Client: What is the target, and where does the binder sit on it?

Consultant: It is Skp from Aquificales, a periplasmic chaperone for outer membrane proteins. The site is mostly helical, with a neighbouring loop, and mixes hydrophobic side chains with charged and polar ones. All structures here are computed, so every effect on binding is a prediction rather than a measurement.

Client: The target sequence, possibly one domain of the protein, is: MKKFLSLFLLLLVITGYSYAQEKLAYVDLIKVMNQSKTGHNLRKEIEDKFNFYKQKIKDMQNQIEEIKKQLESPLLSDKAKSEKQAKIRELERQIRNLTIEAQTKLNKMKQDAEKQLIEKIKLAAKEYTDKNNTDIIFTNGLYGAILYASKKIDITDKIIKLLDKEEK

The starting design, an 81-residue minibinder, is: SLEEELEGMTLEELDEKYNAALQALQDNPDASDDVLKALGKTAIAILEELEEKYEEMEINPFSFWFSPIQRELFKMYKEAL

Here is the predicted structure of the unmutated complex.
Amino acid sequence: MKKFLSLFLLLLVITGYSYAQEKLAYVDLIKVMNQSKTGHNLRKEIEDKFNFYKQKIKDMQNQIEEIKKQLESPLLSDKAKSEKQAKIRELERQIRNLTIEAQTKLNKMKQDAEKQLIEKIKLAAKEYTDKNNTDIIFTNGLYGAILYASKKIDITDKIIKLLDKEEK
Amino acid sequence: SLEEELEGMTLEELDEKYNAALQALQDNPDASDDVLKALGKTAIAILEELEEKYEEMEINPFSFWFSPIQRELFKMYKEAL
């Protein structure tokens, strides 16, 4: 009887220590953005749109350079020279308008990408906590609230793997 | 100075000022070269302060990654003045 009571008390202590154990984890948001397929795909969408605008602007810059070469001719009348200079100014105005349009569009795409990344990280974090009995996940991506996290609680690579599994 | 004024602003104030600077460029496409240079220079100064605050605070890794794209667009804008 005393041996059974002692084993039961030892079991209660062991189970009590397990229940008192804090399940903390840490995620580096900068690493997730830089190293996940999710982060790559969101950045690529913005880069592709930027390259679309950049190509259109480059084409107009090339037209300006061709007209500038034509203006080097000493055989141009004053009227022809004036018309070519007016065309250059029109192309420059179109470039200015297109760069501001690009700024506005790409800023909106960046804001949307920010929201999508955070929501996908939250879903991956929920999946991790459901499977791993984790109580709290911290991040060091905001305001430097966490000075250091040991590798023991760092789940960044596991979050990246969860994100990459859902991202094709 | 403009830079000193901007350093005292919050991110929300800087974002609002940046949007206003973009709107001024959109609303004045036919302004003189001197006016467009001044408006563009103002927008770039606000962007520079935003970049410093993004880096210091690490608030949004996309904003820090994205700012070189914004700078390249303003470079192309400046070359067309």

How do they meet?

Consultant: Mainly through the binder's fourth helix. Its F62, W65 and F66 rest against a stretch of target that includes M33, I46 and K110. Further along, binder I69 and L73 meet target F50, and binder Y77 meets target R96. This is our initial working design, the best so far, against which a trial is judged. Swaps always name binder residues.

Client: Take P29Y+D30E+F66I. P29 grazes target R93 and N97, D30 forms a salt bridge with R93, and F66 lies against I46, L106, N107 and K110. Is this bad news for predicted binding?

Consultant: No, neither good nor bad, so the working design stays. Y29 settles against target N97, E30 only brushes R93, and I66 keeps L106 and K110. Binder D15 gains a salt bridge with target K110, and binder Y18 reaches N107. Gains and losses may cancel, but the swaps' separate effects are hidden.

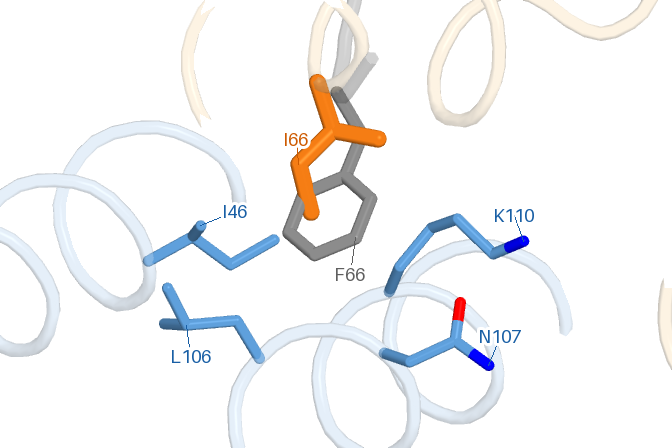
F66I beside target I46, L106, N107 and K110, with the old side chain gray, the new one orange and target residues blue. Throughout, dashed lines are the polar contacts of just the one model drawn; the text follows the consensus of the predictions, so the two can differ.

Client: Binder I59, in a loop, makes only glancing contact with target G141 and L142. Describe the change in predicted affinity from I59L.

Consultant: Predicted affinity holds steady, and I59 stays. Leucine rests against target Y143, but rearranging a similar hydrophobic side chain here seems to add little.

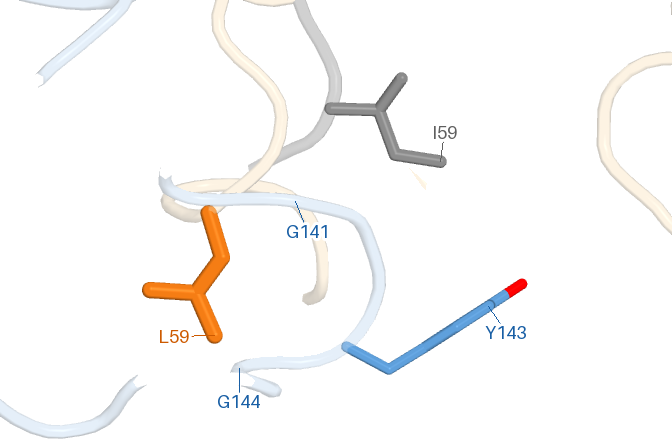
I59L with target G141, Y143 and G144, the old binder superimposed on the new pose.

Client: What is the expected outcome of F66I alone, replacing the ring that touches target I46, L106, N107 and K110?

Consultant: Probably unchanged binding, so it isn't adopted. Isoleucine retains all of those except N107. Binder I59 picks up target I30, while binder F62 gains I46 and loses L117. An aromatic ring appears dispensable at 66.

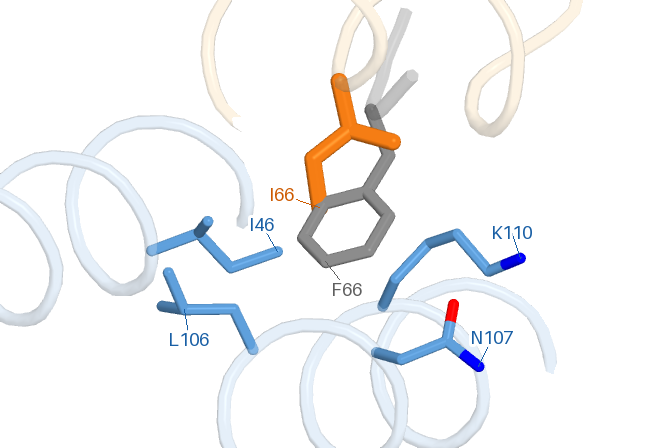
F66I with target I46, L106, N107 and K110.

Client: I59M returns to the isoleucine skimming target G141 and L142. Does it lose or gain predicted affinity relative to the working design?

Consultant: Neither, and nothing is carried forward. Methionine merely skims G141. With leucine also neutral, this position seems indifferent among similarly sized hydrophobic residues.

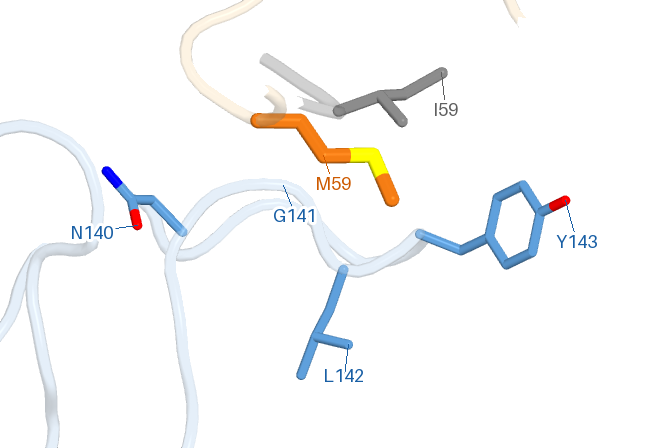
I59M with target N140, G141, L142 and Y143.

Client: L36, in the binder's third helix, lightly touches target R96. How does modelled binding shift, if at all, with L36Y?

Consultant: It shifts downward, so L36 stays. The variant cannot be placed reliably on the target, leaving no contacts to interpret. The larger ring might disturb the binder's own packing, but that is a guess.

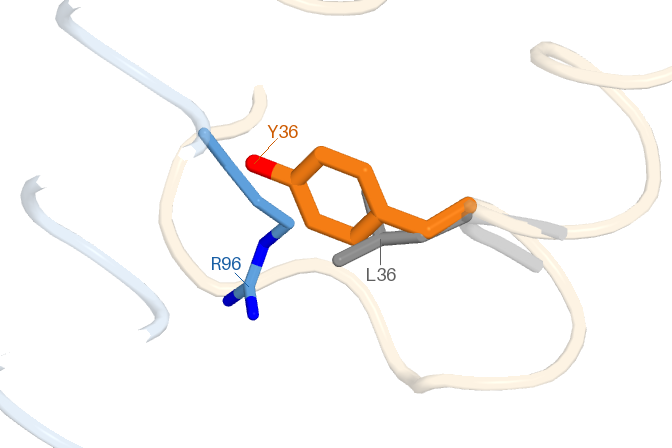
L36Y with target R96, the variant superimposed on the earlier design's pose.

Client: How's predicted binding affected by F66Y, which adds a hydroxyl to the ring against target I46, L106, N107 and K110?

Consultant: It isn't, really, and the working design stands. Tyrosine keeps those contacts and hydrogen-bonds to the backbone of L106 and N107, while binder S63 loses its hydrogen bond to target K110. The new bonds may only repay that loss and the cost of taking a hydroxyl out of water.

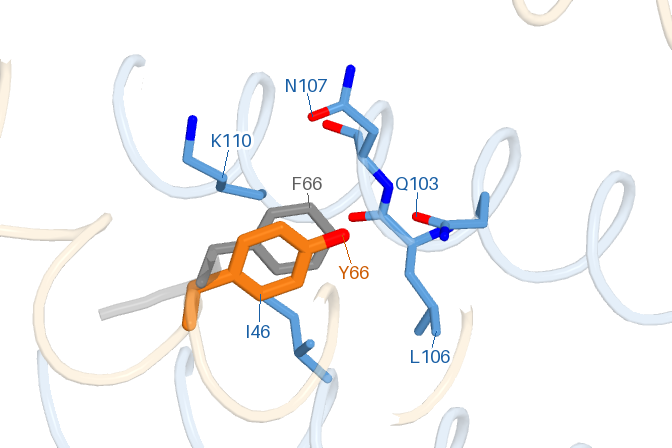
F66Y with target I46, Q103, L106, N107 and K110.

Client: Binder F74 leans on target Q103. Is F74Y bad news for predicted binding?

Consultant: Yes, it's bad news, and we keep F74. No dependable arrangement of the complex emerges. The added hydroxyl may be poorly accommodated, though there are no contacts to confirm that.

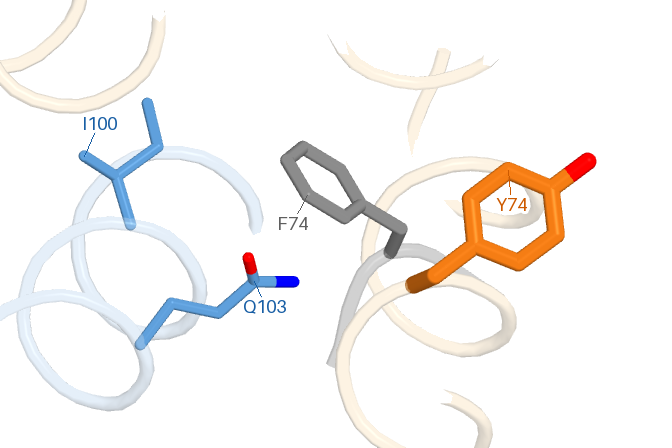
F74Y with target I100 and Q103.

Client: Binder S63 hydrogen-bonds to target K110 and E114. Describe the change in predicted affinity from S63G.

Consultant: Predicted affinity rises, and this becomes the working design. Glycine gives up both bonds and hardly reaches E114, while binder Y18 gains contact with target N107. That doesn't really explain the gain. Exposed hydrogen bonds compete with water and can be worth little, and removing the side chain may let the helix settle more comfortably.

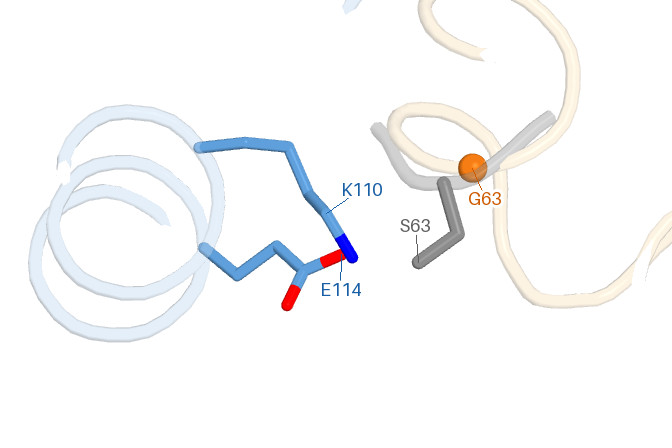
S63G with target K110 and E114.

Client: Now I59F+F62W+A80M. I59 currently touches target G141. F62 nestles among M33, L42, R43, K110, A113, E114 and L117. A80 meets E92, I95 and R96, with a backbone hydrogen bond to R96. What is the expected outcome?

Consultant: Probably much diminished binding, so the set is dropped. The binder has no trustworthy placement. Every swap adds bulk, and crowding around the already enclosed F62 is plausible, but no single swap can be blamed.

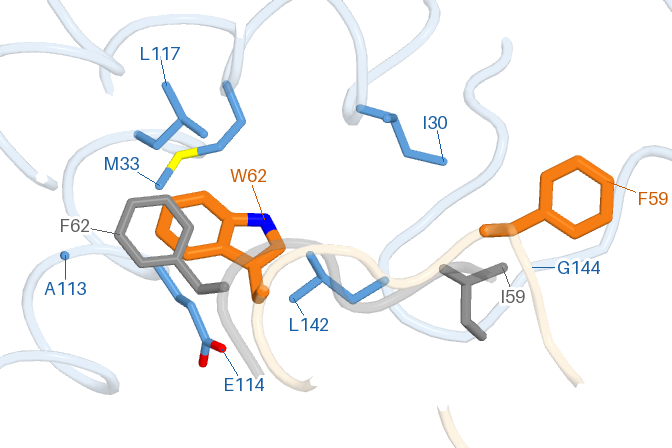
F62W and I59F with target I30, M33, A113, E114, L117, L142 and G144.

Client: In F74H+M76S+Y77E, the old residues contact target Q103, I57, and R96 and I100, respectively. Does the variant lose or gain predicted affinity?

Consultant: It loses a great deal, and none of it is kept. Its position on the target becomes uncertain. Together the swaps replace large, mostly nonpolar side chains with polar ones, probably removing cover from I57 and I100. Any attraction between binder E77 and target R96 seems unable to compensate.

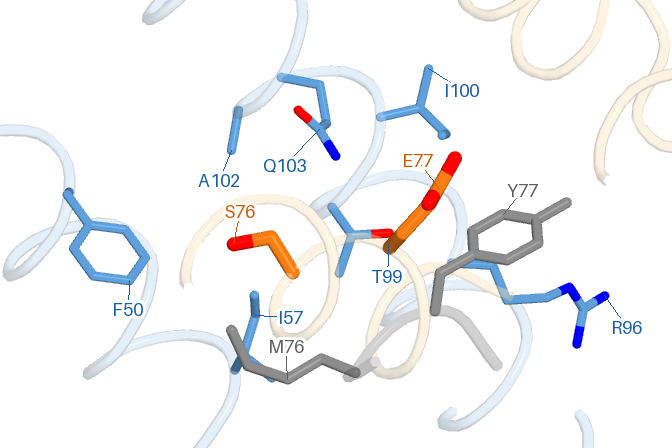
M76S and Y77E with target F50, I57, R96, T99, I100, A102 and Q103, the variant superimposed on the earlier design's pose.

Client: Consider Q26L+E58D+F74Y. Q26 grazes target I100 and T104, E58 grazes I30 and N140, and F74 rests on Q103. How does modelled binding shift?

Consultant: Sharply downward, with no credible bound structure, so the working design is unchanged. F74Y is unfavorable alone and probably contributes. The steeper fall suggests the other swaps matter too, although the working design now also carries G63.

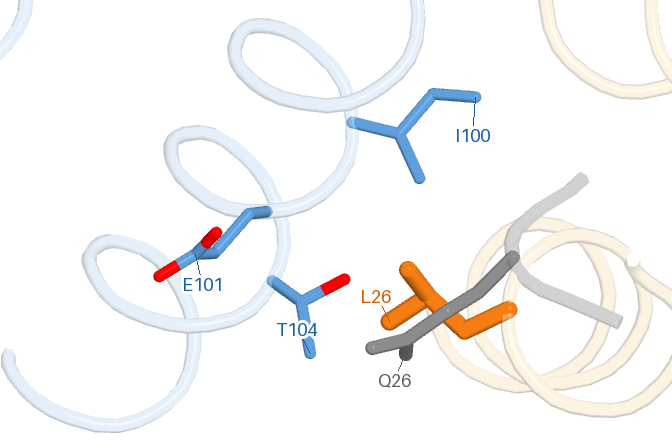
Q26L with target I100, E101 and T104.

Client: G63 just brushes target E114, E72 touches F50 and forms a salt bridge with K54, and M76 lies against I57. How's predicted binding affected by G63M+E72D+M76L?

Consultant: Negatively, so we leave it behind. The complex is too uncertain to read. Methionine fills space that glycine leaves open, aspartate may fall short of K54, and leucine branches where methionine is slender. Any of these could be responsible.

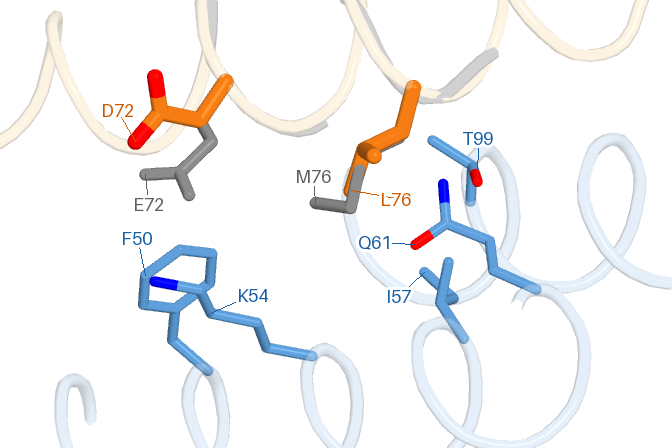
M76L and E72D with target F50, K54, I57, Q61 and T99.

Client: Binder N19 hydrogen-bonds to target N107, F62 occupies the pocket around M33, L42 and L117, and L73 touches F50, A102 and Q103. Is N19S+F62K+L73Y bad news for predicted binding?

Consultant: Yes, very bad news, and it is discarded. No reliable docking remains. Burying lysine's charge among hydrophobic residues is a likely cost, but tyrosine could also crowd F50, and serine may not reach N107.

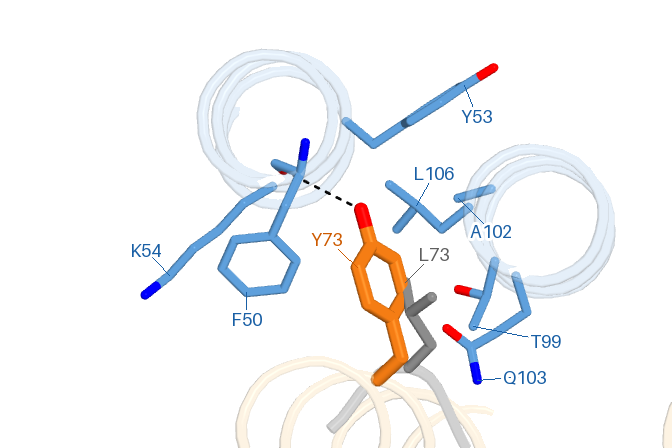
L73Y with target F50, Y53, K54, T99, A102, Q103 and L106.

Client: W65 lies across target R43, I46 and E47, I69 meets F50, and Q70 hydrogen-bonds through its backbone to Q103. Describe the change in predicted affinity from W65Q+I69E+Q70R.

Consultant: Predicted affinity falls steeply, and the working design stays. The binder lacks a well-defined seat. Putting polar and charged groups opposite I46 and F50 probably spoils the hydrophobic middle of the interface, though the swaps aren't separated.

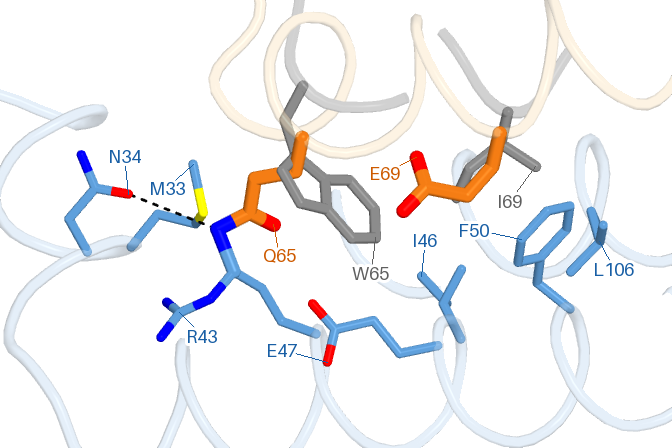
W65Q and I69E with target M33, N34, R43, I46, E47, F50 and L106.

Client: What is the expected outcome of F74L, at the ring resting on target Q103?

Consultant: Probably diminished binding, so F74 remains. Leucine scarcely reaches Q103, and binder Y18 loses target N107. In this setting the smaller side chain seems to leave the contact underfilled.

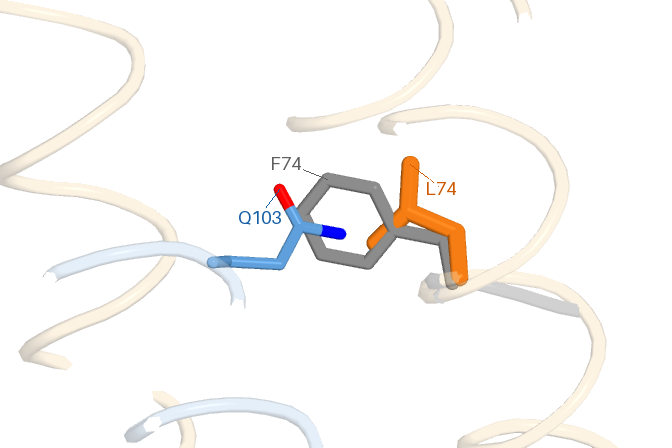
F74L with target Q103.

Client: F66 still contacts target I46, L106, N107 and K110. Does F66V lose or gain predicted affinity?

Consultant: It gains a great deal, and joins S63G in the working design. Valine keeps only I46 and K110, but its neighbours rearrange. The backbone of binder N60 and binder W65 each form a hydrogen bond with target N34, and binder Q70 settles against Q103. Meanwhile, binder P61 loses target M33, F62 loses K110, and W65 loses I46.

A compact side chain may let the helix seat differently. Isoleucine and tyrosine are neutral here, so shrinking the ring doesn't guarantee a gain. Both are tested with S63, however, and valine's benefit could depend on G63.

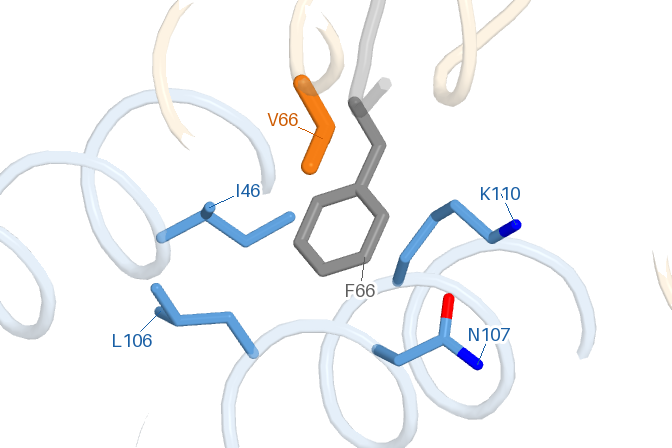
F66V with target I46, L106, N107 and K110.

Client: Take F74L+Y77M+K78V. F74 touches target Q103, Y77 now lies against R96, T99 and I100, and K78 has no consistent target partner. How does modelled binding shift?

Consultant: It shifts upward, and all three enter the working design. L74 contacts target T99 and Q103, M77 contacts I95, R96 and T99, and V78 still has no lasting partner. Binder L36 gains target R96, and P61 gains L29 and I30. Binder D15 loses its salt bridge to target K110, and Y18 and N19 lose N107.

Flexible methionine may suit the nonpolar surface around I95, but no swap is isolated. F74L alone is unfavorable in the earlier design, so its fit may depend on its companions or on V66, or the others may outweigh its cost.

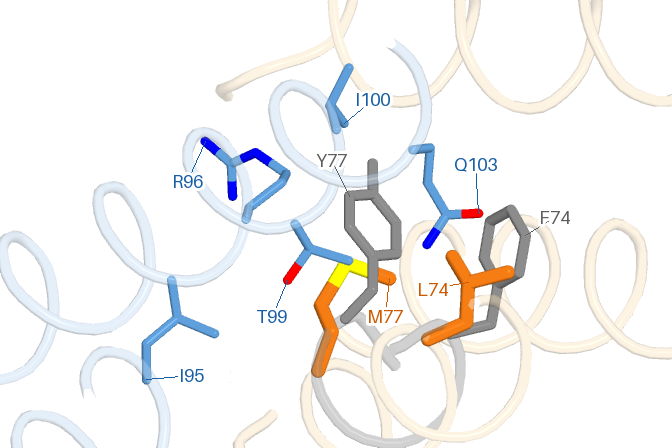
Y77M and F74L with target I95, R96, T99, I100 and Q103.

Client: Binder Q70 now rests against target Q103 and L106, and hydrogen-bonds to Q103 and N107. How's predicted binding affected by Q70F?

Consultant: Negatively, so Q70 stays. Phenylalanine touches Q103, L106 and N107 and preserves its own backbone bond, but cannot make glutamine's side-chain bonds to N107 and the Q103 backbone. Binder Q26 gains target I100 and F62 regains K110, while V66 loses I46 and L74 loses Q103. This spot seems to need a polar partner.

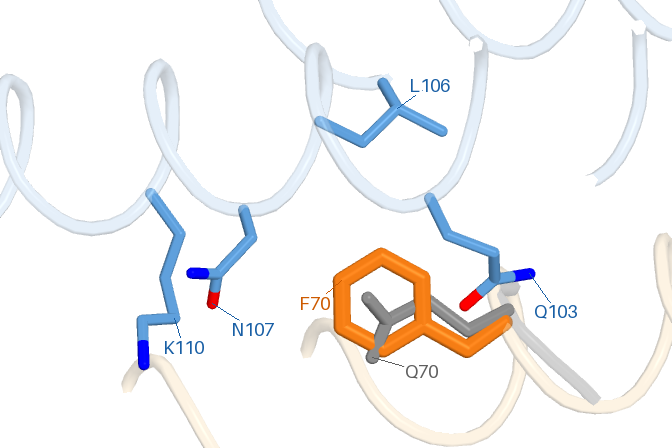
Q70F with target Q103, L106, N107 and K110.

Client: Which design comes out best overall?

Consultant: The one carrying S63G+F66V+F74L+Y77M+K78V. Its predicted binding is far better than the start's, and its interface is modelled with confidence.

Its sequence is: SLEEELEGMTLEELDEKYNAALQALQDNPDASDDVLKALGKTAIAILEELEEKYEEMEINPFGFWVSPIQRELLKMMVEAL

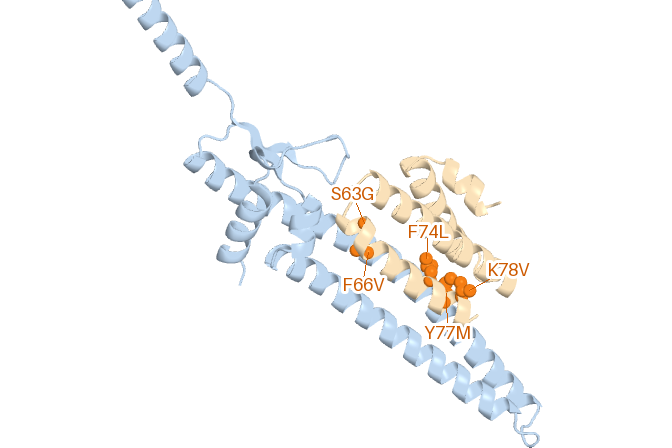
The whole final complex, with the target pale blue, the binder pale orange and side chains that differ from the start as orange spheres.

Client: So what does this target want from a binder?

Consultant: The predictions favor a largely hydrophobic face on the fourth helix. Binder F62 fills the pocket around target M33, L42 and L117, W65 covers R43, I46 and E47, and I69 and L73 meet F50. Binder M76 reaches target I57, while M77 and A80 meet I95. Evidence for these side chains comes from contacts and combined swaps, so their individual worth is uncertain.

Single swaps give firmer support to glycine at binder 63, compact valine at 66 alongside it, and hydrogen-bonding glutamine at 70, facing target Q103 and N107. Binder E72 also keeps a salt bridge to target K54. Position 59 tolerates leucine or methionine, while 74 suits phenylalanine, or leucine in the final combination.

The predictions argue against tyrosine at 36 or 74, phenylalanine at 70, and sets of swaps that add charge or bulk to the hydrophobic face. On this target, they favor a well-seated helix over simply adding contacts.